# Substitutions in an antibody Fv against ribose 5-phosphate isomerase B

The target, ribose 5-phosphate isomerase B: MRVILASDHAGLRLKEKIKKYLARKKIEYEDLGTNSFKSVDYPDYALKVAEKVAKNNNTRGILVCGTGTGMTIAANKVKGIRAVAAYDAYSAKMSRIDNDTNVLGLRGRFFPLEKIKKIINVWLDTPFSGEKRHKWRIKKIRDYEMKR

The starting Fv: VH: EVQLVESGGGLVQPGGSLRLSCAASGFTFIYDDMNWVRQAPGKGLEWVGEIDGFSPSSTTHYAESVKGRFTISRDDSKNSLYLQMNSLKTEDTAVYYCARLDDFGDSEYGSGFGLDPWGQGTTVTVSS VL: DIVMTQTPLSLSVTPGQPASISCKSSQSLLFNDGSYWLNWVLQKPGQSPQRLIYEGSNRASGVPDRFSGSGSGTDFTLKISRVEAEDVGVYYCMQLRTYITFGQGTKLEIK

Folding the sequences together gives this model.
């Protein structure tokens, strides 16, 4: 599994901590920016990550901004993306089990770093359950995306 | 308060075995990488090994000097880290510390990659 | 394994005077964000080790500002601008790029 990362300027500090964490654990990653504290438009980065994740089933995306909400919204506009903004380990875990989420949005401001580590570990390590009722609900989302 | 407390040290003969424990409190143990570090009398610090935090399989890594003889394990339900030492040699005589890898930090200014906290140590003496 | 080499191995310093400890690594400890995979650790007499400097230059919580870390790539320095009696102990550099390795330690004593 490979992790595709991006942030806006508000999430840059946290993104760099996440990269160092992934490097230490020997998890492959690709950083698509931003690379400075200059103000940027978060959709430019969220969409790049989302498009790469959508093309490869063995990849996941991590997006970091101020609250985690804006980049998550943008990522969800890309067909095949199921992005979640997670603020606790339970939500992160269940997003994987029930919904096969492939992009994680993280809060980069005013949020305990201890919780971020727990959210990331749980989200990366939790498999999709594969249950028929969840597959069916995901299919409804895919069918809607295909009509657009 | 984040704390680590080692126990299980003692006197053992060469070729013997001993199991050390490290009790953790004040942090979410399951996701933190844990380390054993030892210090022989009058000598410097020597890394013994590590065990990764939660993953599909808790991966361990060891210094060459202990590989094949020592085994690190953890029990996340008890917030406990263990070091099983087999085939002990006199050069294994040391104070053994457990330490957490602080990879994200708990605060804005005291955080970053490093070992924090350290336990107070437990003494292992391997002697005839 | 990444080898860490400290110099000097022993220092005897008059209180109020500066002290400097050097550490060299066998491989670069630079990470992509400009930080380093390097810590300085202090072990005071009869105590457990404690983190002093992380990422090459950042003081851990509660560490006085007379302590500073600097360096680049493979060469690192810990400086104490004015040594105090409480600074007695053994100072270790530590890399954590590939597992963990310590320098030999530098014993700081007061004259």
């Amino acid at each position: 599994m490979r992790v595709i990362l991006a942030s806006d300027h508000a999430g840059l500090r946290l993104k760099e901590k996440i990269k160092k964490y992934l490097a230490r654990k020997k998890i492959e990653y690709e950083d698509l920016g931003t690379n400075s504290f200059k103000s940027v438009d978060y959709p430019d980065y969220a969409l790049k990550v989302a498009e790469k994740v959508a093309k490869n089933n063995n990849t996941r995306g991590i997006l970091v901004c101020g609250t985690g909400t804006g980049m998550t919204i943008a990522a969800n506009k890309v067909k095949g993306i199921r992005a979640v903004a997670a603020y606790d380990a339970y939500s992160a875990k269940m997003s994987r089990i029930d919904n096969d989420t492939n992009v994680l949005g993280l809060r980069g401001r005013f949020f305990p770093l201890e919780k971020i580590k727990k959210i990331i570990n749980v989200w990366l390590d939790t498999p999709f359950s594969g249950e028929k009722r969840h597959k069916w609900r995901i299919k409804k989302i895919r069918d809607y995306e295909m009509k657009r | 308060e984040v704390q680590l407390v080692e126990s299980g040290g003692g006197l053992v003969q060469p070729g013997g075995s001993l199991r050390l424990s490290c009790a953790a409190s004040g942090f979410t143990f399951i996701y933190d990488d844990m380390n054993w570090v030892r210090q022989a009398p009058g000598k410097g610090l020597e890394w013994v090994g590590e065990i990764d935090g939660f993953s599909p399989s808790s991966t361990t890594h060891y210094a060459e000097s202990v590989k094949g003889r020592f085994t690190i394990s953890r029990d996340d339900s008890k917030n406990s880290l263990y070091l099983q030492m087999n085939s002990l040699k006199t050069e294994d005589t040391a104070v053994y510390y457990c330490a957490r890898l602080d990879d994200f930090g708990d605060s804005e200014y005291g955080s970053g990659f490093g070992l924090d906290p350290w336990g107070q140590g437990t003494t292992v003496t391997v002697s005839s | 394994d990444i080898v860490m080499t400290q110099t000097p191995l022993s220092l005897s310093v008059t209180p109020g005077q500066p002290a400097s400890i050097s550490c060299k690594s066998s491989q670069s400890l630079l990470f992509n964000d400009g930080s380093y995979w390097l810590n300085w650790v202090l072990q005071k007499p009869g105590q457990s080790p404690q983190r002093l400097i992380y990422e090459g230059s950042n003081r851990a919580s509660g560490v006085p500002d007379r302590f500073s870390g600097s360096g680049s790539g493979t060469d690192f320095t810990l400086k104490i601008s004015r040594v105090e009696a409480e600074d007695v102990g053994v100072y270790y550099c530590m890399q954590l790029r590939t597992y963990i390795t310590f320098g030999q330690g530098t014993k700081l004593e007061i004259k």

The site was a largely helical, lysine-rich surface formed by target residues 14–29 and 113–125. Target K20, R24, K25 and K117 paired with antibody carboxylates, while CDR-H3 phenylalanines lay against target Y21. Acidic target residues, including E16 and D125, also faced the Fv.

Numbering runs sequentially along each chain. The structures, and every judgment of stronger, weaker or unchanged binding, came from computation rather than measurement.

## Heavy-chain T28D

In CDR-H1, T28 hydrogen-bonded to target E114 and rested against K118. Aspartate was predicted to improve binding and was kept. It formed a salt bridge with target K118, probably a better match for that lysine, while CDR-H3 gained contacts with target R13, K17 and L113.

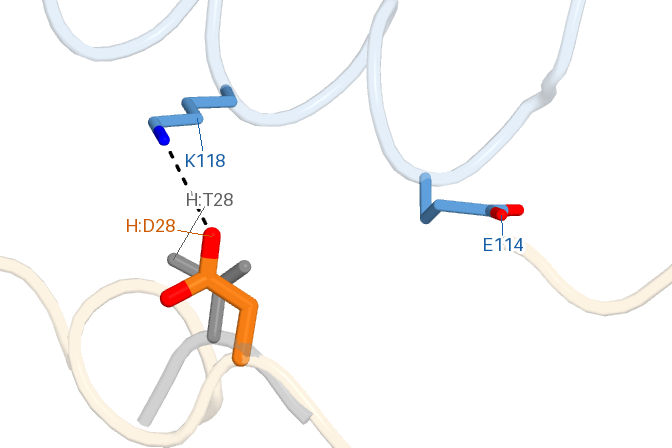
Heavy-chain T28D, with the old side chain gray, the new one orange and target E114 and K118 blue. Each close-up shows one of several predicted models, with close polar atoms joined by dashes; the description keeps to bonds found in a majority of the models.

## Heavy-chain D52E/F54E

In CDR-H2, D52 paired with target K25, and F54 lay against target V122 and D125. The mutant scored below the running best and could not be placed reliably. A glutamate facing target D125 may have been repelled, though lengthening residue 52 could also have contributed.

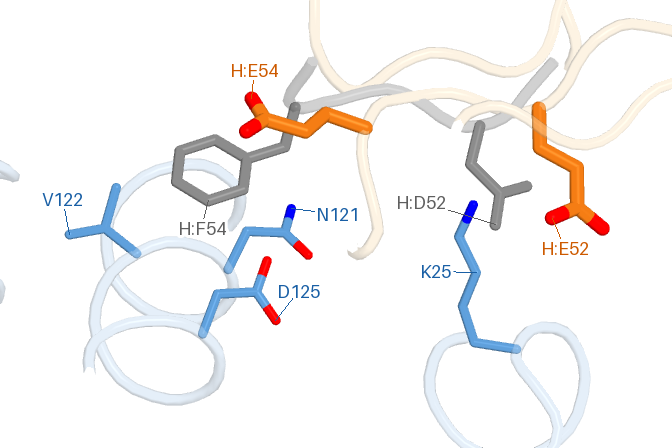
Heavy-chain D52E/F54E with target K25, N121, V122 and D125.

## Light-chain L96V/Y99W

The backbone of CDR-L3 L96 hydrogen-bonded to target R24, which Y99 only grazed. This pair scored above the running best and was carried forward. V96 retained the bond, and the W99 backbone added another to the same arginine. The loop may have settled better, but neither substitution was tested alone.

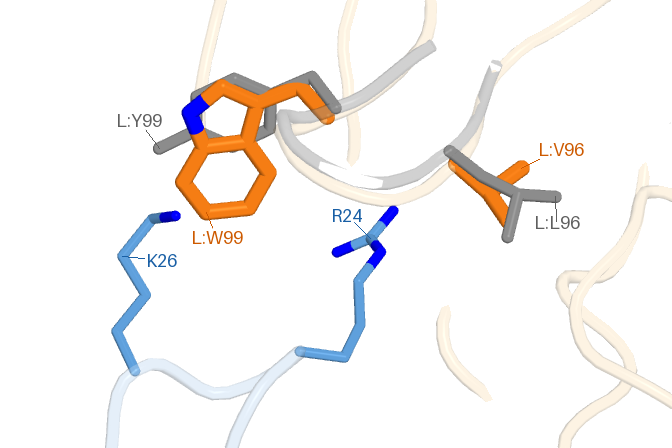
Light-chain L96V/Y99W with target R24 and K26.

## Heavy-chain F104D and light-chain W99Q

CDR-H3 F104 nestled among target K17, I18, Y21 and K117, while light-chain W99 bonded to R24 through its backbone. Replacing both was predicted to impair binding severely, and no dependable pose emerged. Putting a charge into a largely nonpolar contact was a plausible cause, although W99Q could have shared the blame.

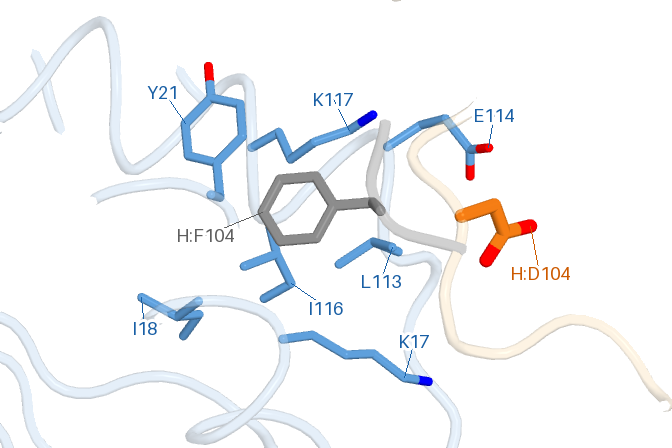
Heavy-chain F104D with target K17, I18, Y21 and K117.

## Heavy-chain F113L

The ring of CDR-H3 F113 spanned target K20, Y21 and R24. Leucine scored far below the running best. It reached only R24, suggesting that hydrophobicity could not replace the breadth of the ring.

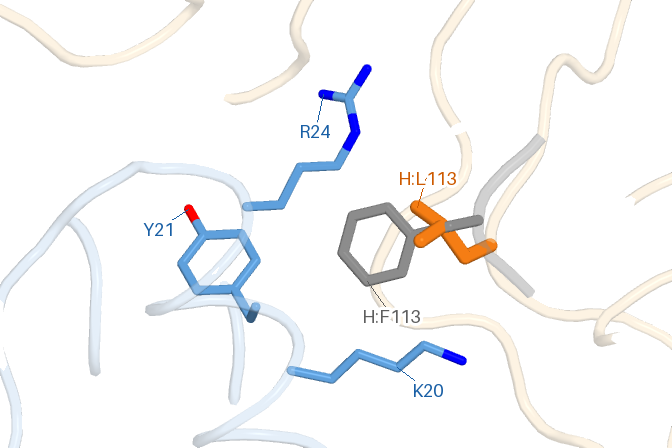
Heavy-chain F113L with target K20, Y21 and R24.

## Light-chain N32P/D33E

In CDR-L1, N32 brushed target Y29, and D33 sat against the like-charged target E16. Predicted binding was essentially unchanged, and the pair was not adopted. P32 had no persistent contact and E33 scarcely reached E16, so reduced repulsion may have offset lost packing.

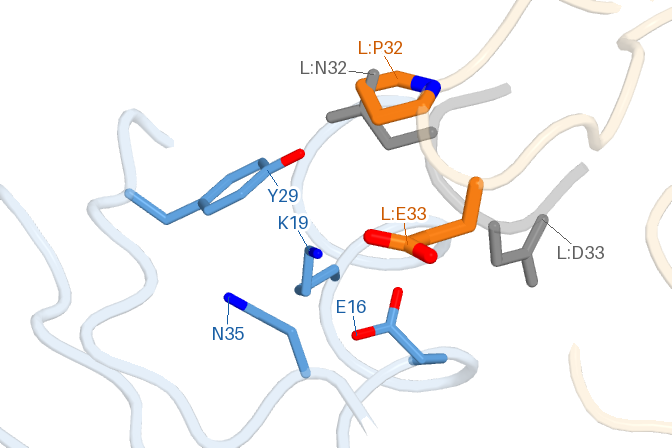
Light-chain N32P/D33E with target E16, K19, Y29 and N35.

## Heavy-chain F54R

Heavy-chain F54 now touched target N121, V122 and D125. Arginine was predicted to improve binding and entered the running best. It still lay against D125 but added a salt bridge, the likely source of the gain. Heavy-chain Y31 and S57 also picked up hydrogen bonds to target K25, and heavy-chain L101 met R24.

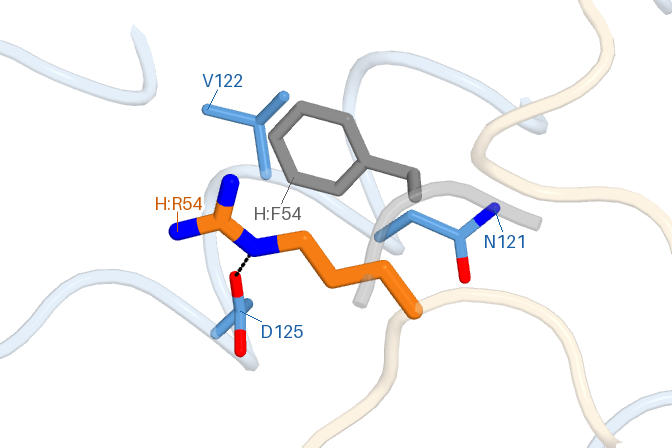
Heavy-chain F54R with target N121, V122 and D125.

## Heavy-chain F104Q

Here heavy-chain F104 contacted target K17, Y21, I116 and K117. The glutamine mutant fell far below the running best, with no reliable placement. Even a neutral polar side chain apparently could not replace a ring packed among hydrophobic residues and lysine methylenes.

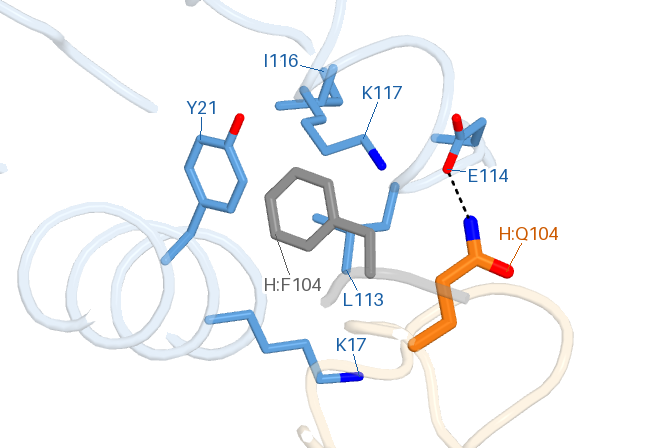
Heavy-chain F104Q with target K17, Y21, I116 and K117.

## Heavy-chain L101V

CDR-H3 L101 leaned on target R24. Shortening it to valine was predicted to impair binding greatly. V101 hardly reached the arginine, and CDR-L1 lost contacts with target E16, K19 and K20. Leucine's length may therefore have helped seat both chains.

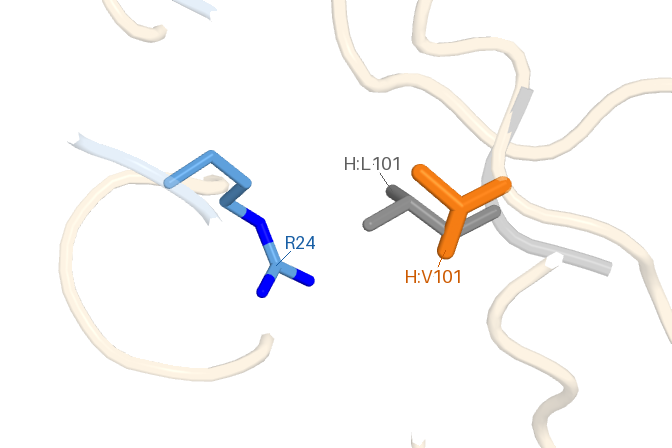
Heavy-chain L101V with target R24.

## Heavy-chain F113D

Aspartate replaced the heavy-chain ring that covered target K20, Y21 and R24. The mutant scored far below the running best, and its pose was uncertain. Despite the basic neighbours, a short carboxylate seemed unable to compensate for the missing aromatic surface.

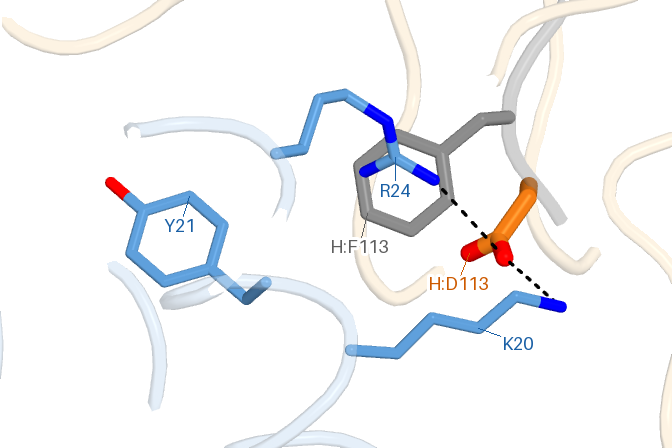
Heavy-chain F113D with target K20, Y21 and R24.

## Heavy-chain S55V and light-chain I100V

CDR-H2 S55 had no stable target contact, and CDR-L3 I100 only skimmed target R24. Together the substitutions were predicted to improve binding greatly, and both were kept. V55 packed against target L124 and D125 and made a backbone hydrogen bond to K25, while V100 remained marginal. Heavy-chain P56, F104 and G105 gained contacts with target I27, L113 and K17, respectively, although heavy-chain S57 and Y109 lost contacts. The new packing pointed to V55, but its effect was not isolated.

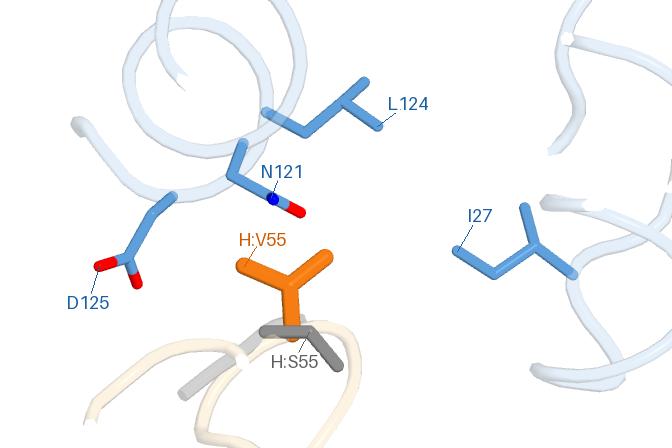
Heavy-chain S55V with target I27, N121, L124 and D125.

## Heavy-chain E50D/L101N

Both heavy-chain residues engaged target R24, E50 in CDR-H2 by a salt bridge and L101 by packing. Predicted binding dropped sharply. D50 lost the bridge and N101 made only glancing contact, so the shorter side chains probably left the arginine poorly held. Their separate costs were unresolved.

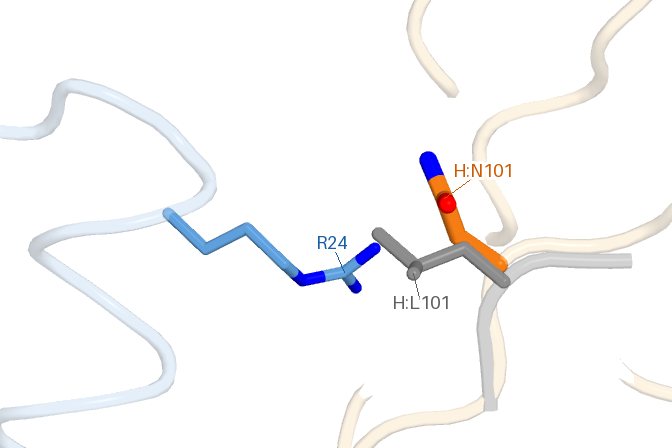
Heavy-chain L101N with target R24.

## Heavy-chain R54L

Heavy-chain R54 lay along target D125 and paired with its charge. Leucine scored below the running best. It touched target N121 and D125 without a salt bridge, and heavy-chain Y31 lost its hydrogen bonds to target K25 and D125. Renewed contacts with target K118 did not compensate, consistent with a preference for positive charge at position 54.

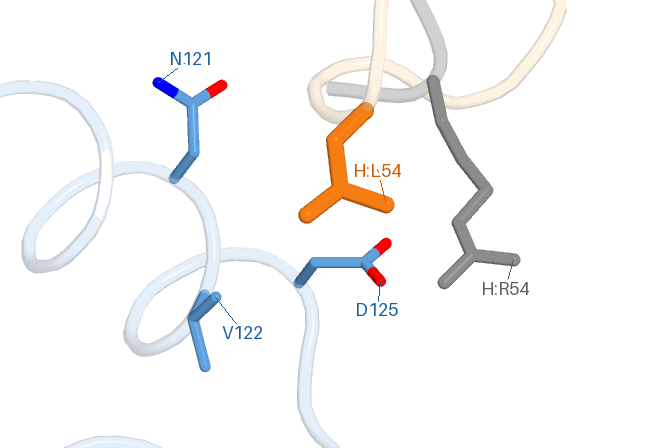
Heavy-chain R54L with target N121, V122 and D125.

## Heavy-chain F113Q

Heavy-chain F113 still covered target K20, Y21 and R24. Glutamine was predicted to impair binding. It lay against K20 and hydrogen-bonded to it, which apparently did not repay the loss of Y21 and R24.

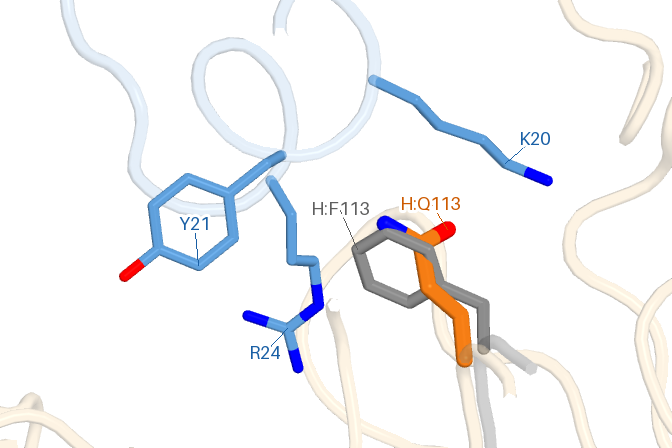
Heavy-chain F113Q with target K20, Y21 and R24.

## Light-chain F31Y/E55R

CDR-L1 F31 rested on target K19, K20 and A23, and CDR-L2 E55 formed a salt bridge with K20. This mutant scored far below the running best and gave no trustworthy pose. Reversing the charge beside K20 seemed the likelier cause, though the added hydroxyl could not be excluded.

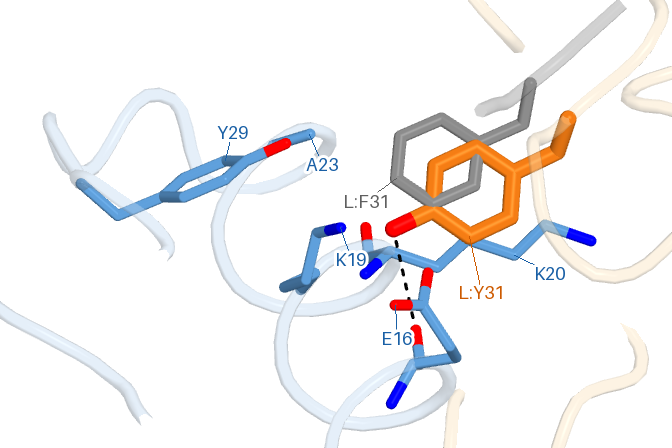
Light-chain F31Y with target E16, K19, K20, A23 and Y29.

## Heavy-chain E50H/G105Y

Heavy-chain E50 paired with target R24, and the backbone of CDR-H3 G105 bonded to target K17. The prediction was a large loss of binding. H50 made no lasting contact, and Y105 merely brushed target K17 and L113. Losing the salt bridge, glycine's conformational freedom, or both could have been responsible.

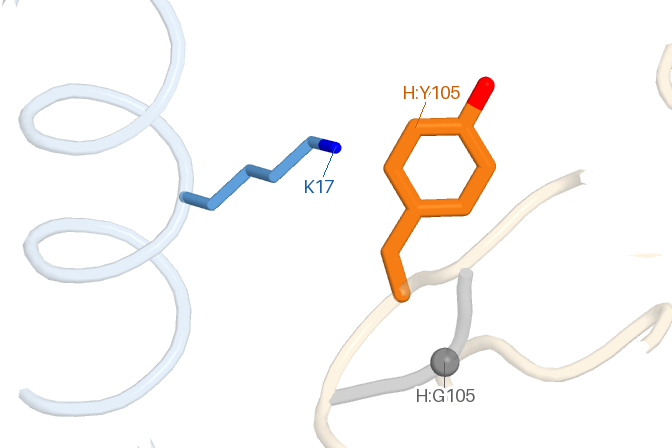
Heavy-chain G105Y with target K17.

## Light-chain S35T/R97L

CDR-L1 S35 hydrogen-bonded to target K20, while CDR-L3 R97 lay at the fringe of target R24. The pair scored below the running best. T35 kept the bond and L97 only grazed target R24 and K26, so the contacts did not explain the decline.

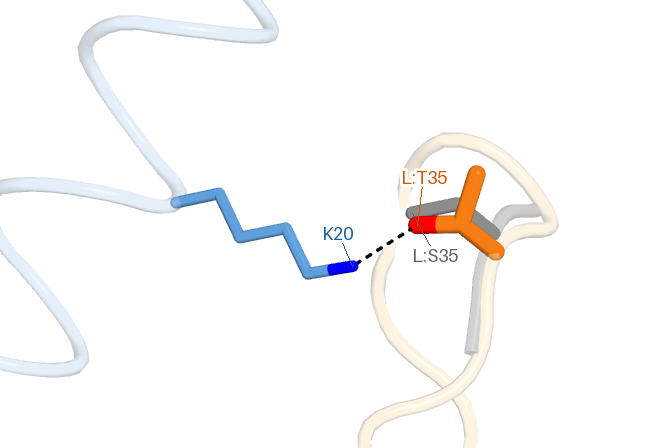
Light-chain S35T with target K20.

## The final design and what the target favored

The overall best carried heavy-chain T28D/F54R/S55V and light-chain L96V/Y99W/I100V, and scored far above the start in predicted binding.

Its sequence: VH: EVQLVESGGGLVQPGGSLRLSCAASGFDFIYDDMNWVRQAPGKGLEWVGEIDGRVPSSTTHYAESVKGRFTISRDDSKNSLYLQMNSLKTEDTAVYYCARLDDFGDSEYGSGFGLDPWGQGTTVTVSS VL: DIVMTQTPLSLSVTPGQPASISCKSSQSLLFNDGSYWLNWVLQKPGQSPQRLIYEGSNRASGVPDRFSGSGSGTDFTLKISRVEAEDVGVYYCMQVRTWVTFGQGTKLEIK

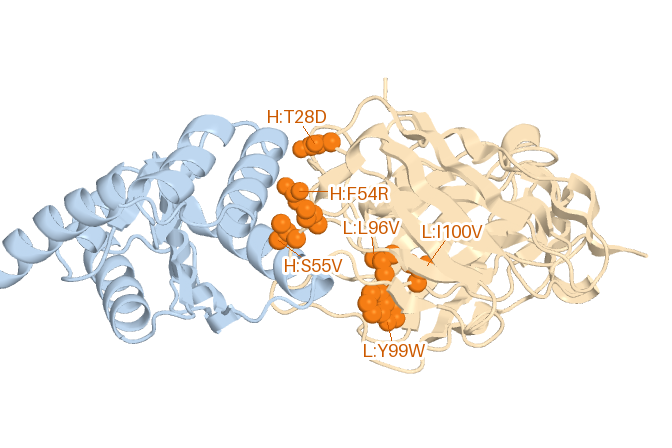
The final complex, with the target pale blue, the Fv pale orange and side chains differing from the start as orange spheres.

The predictions favored broad aromatic side chains at heavy-chain 104 and 113, both against target Y21, and leucine at heavy-chain 101 to reach R24. Around these, carboxylates met the target's basic residues: heavy-chain D32 with K117, D33 with K25 and E50 with R24, and light-chain E55 with K20. Near target D125, the preference was for arginine at heavy-chain 54. Valine at heavy-chain 55 and a CDR-L3 backbone bonded to target R24 also accompanied predicted gains, though only in paired substitutions.

The predictions argued against smaller or polar replacements for the two CDR-H3 rings, shortening heavy-chain L101, and removing the positive charge at heavy-chain 54. With the weaker evidence of double mutants, they also disfavored disturbing the glutamates that held target K20 and R24.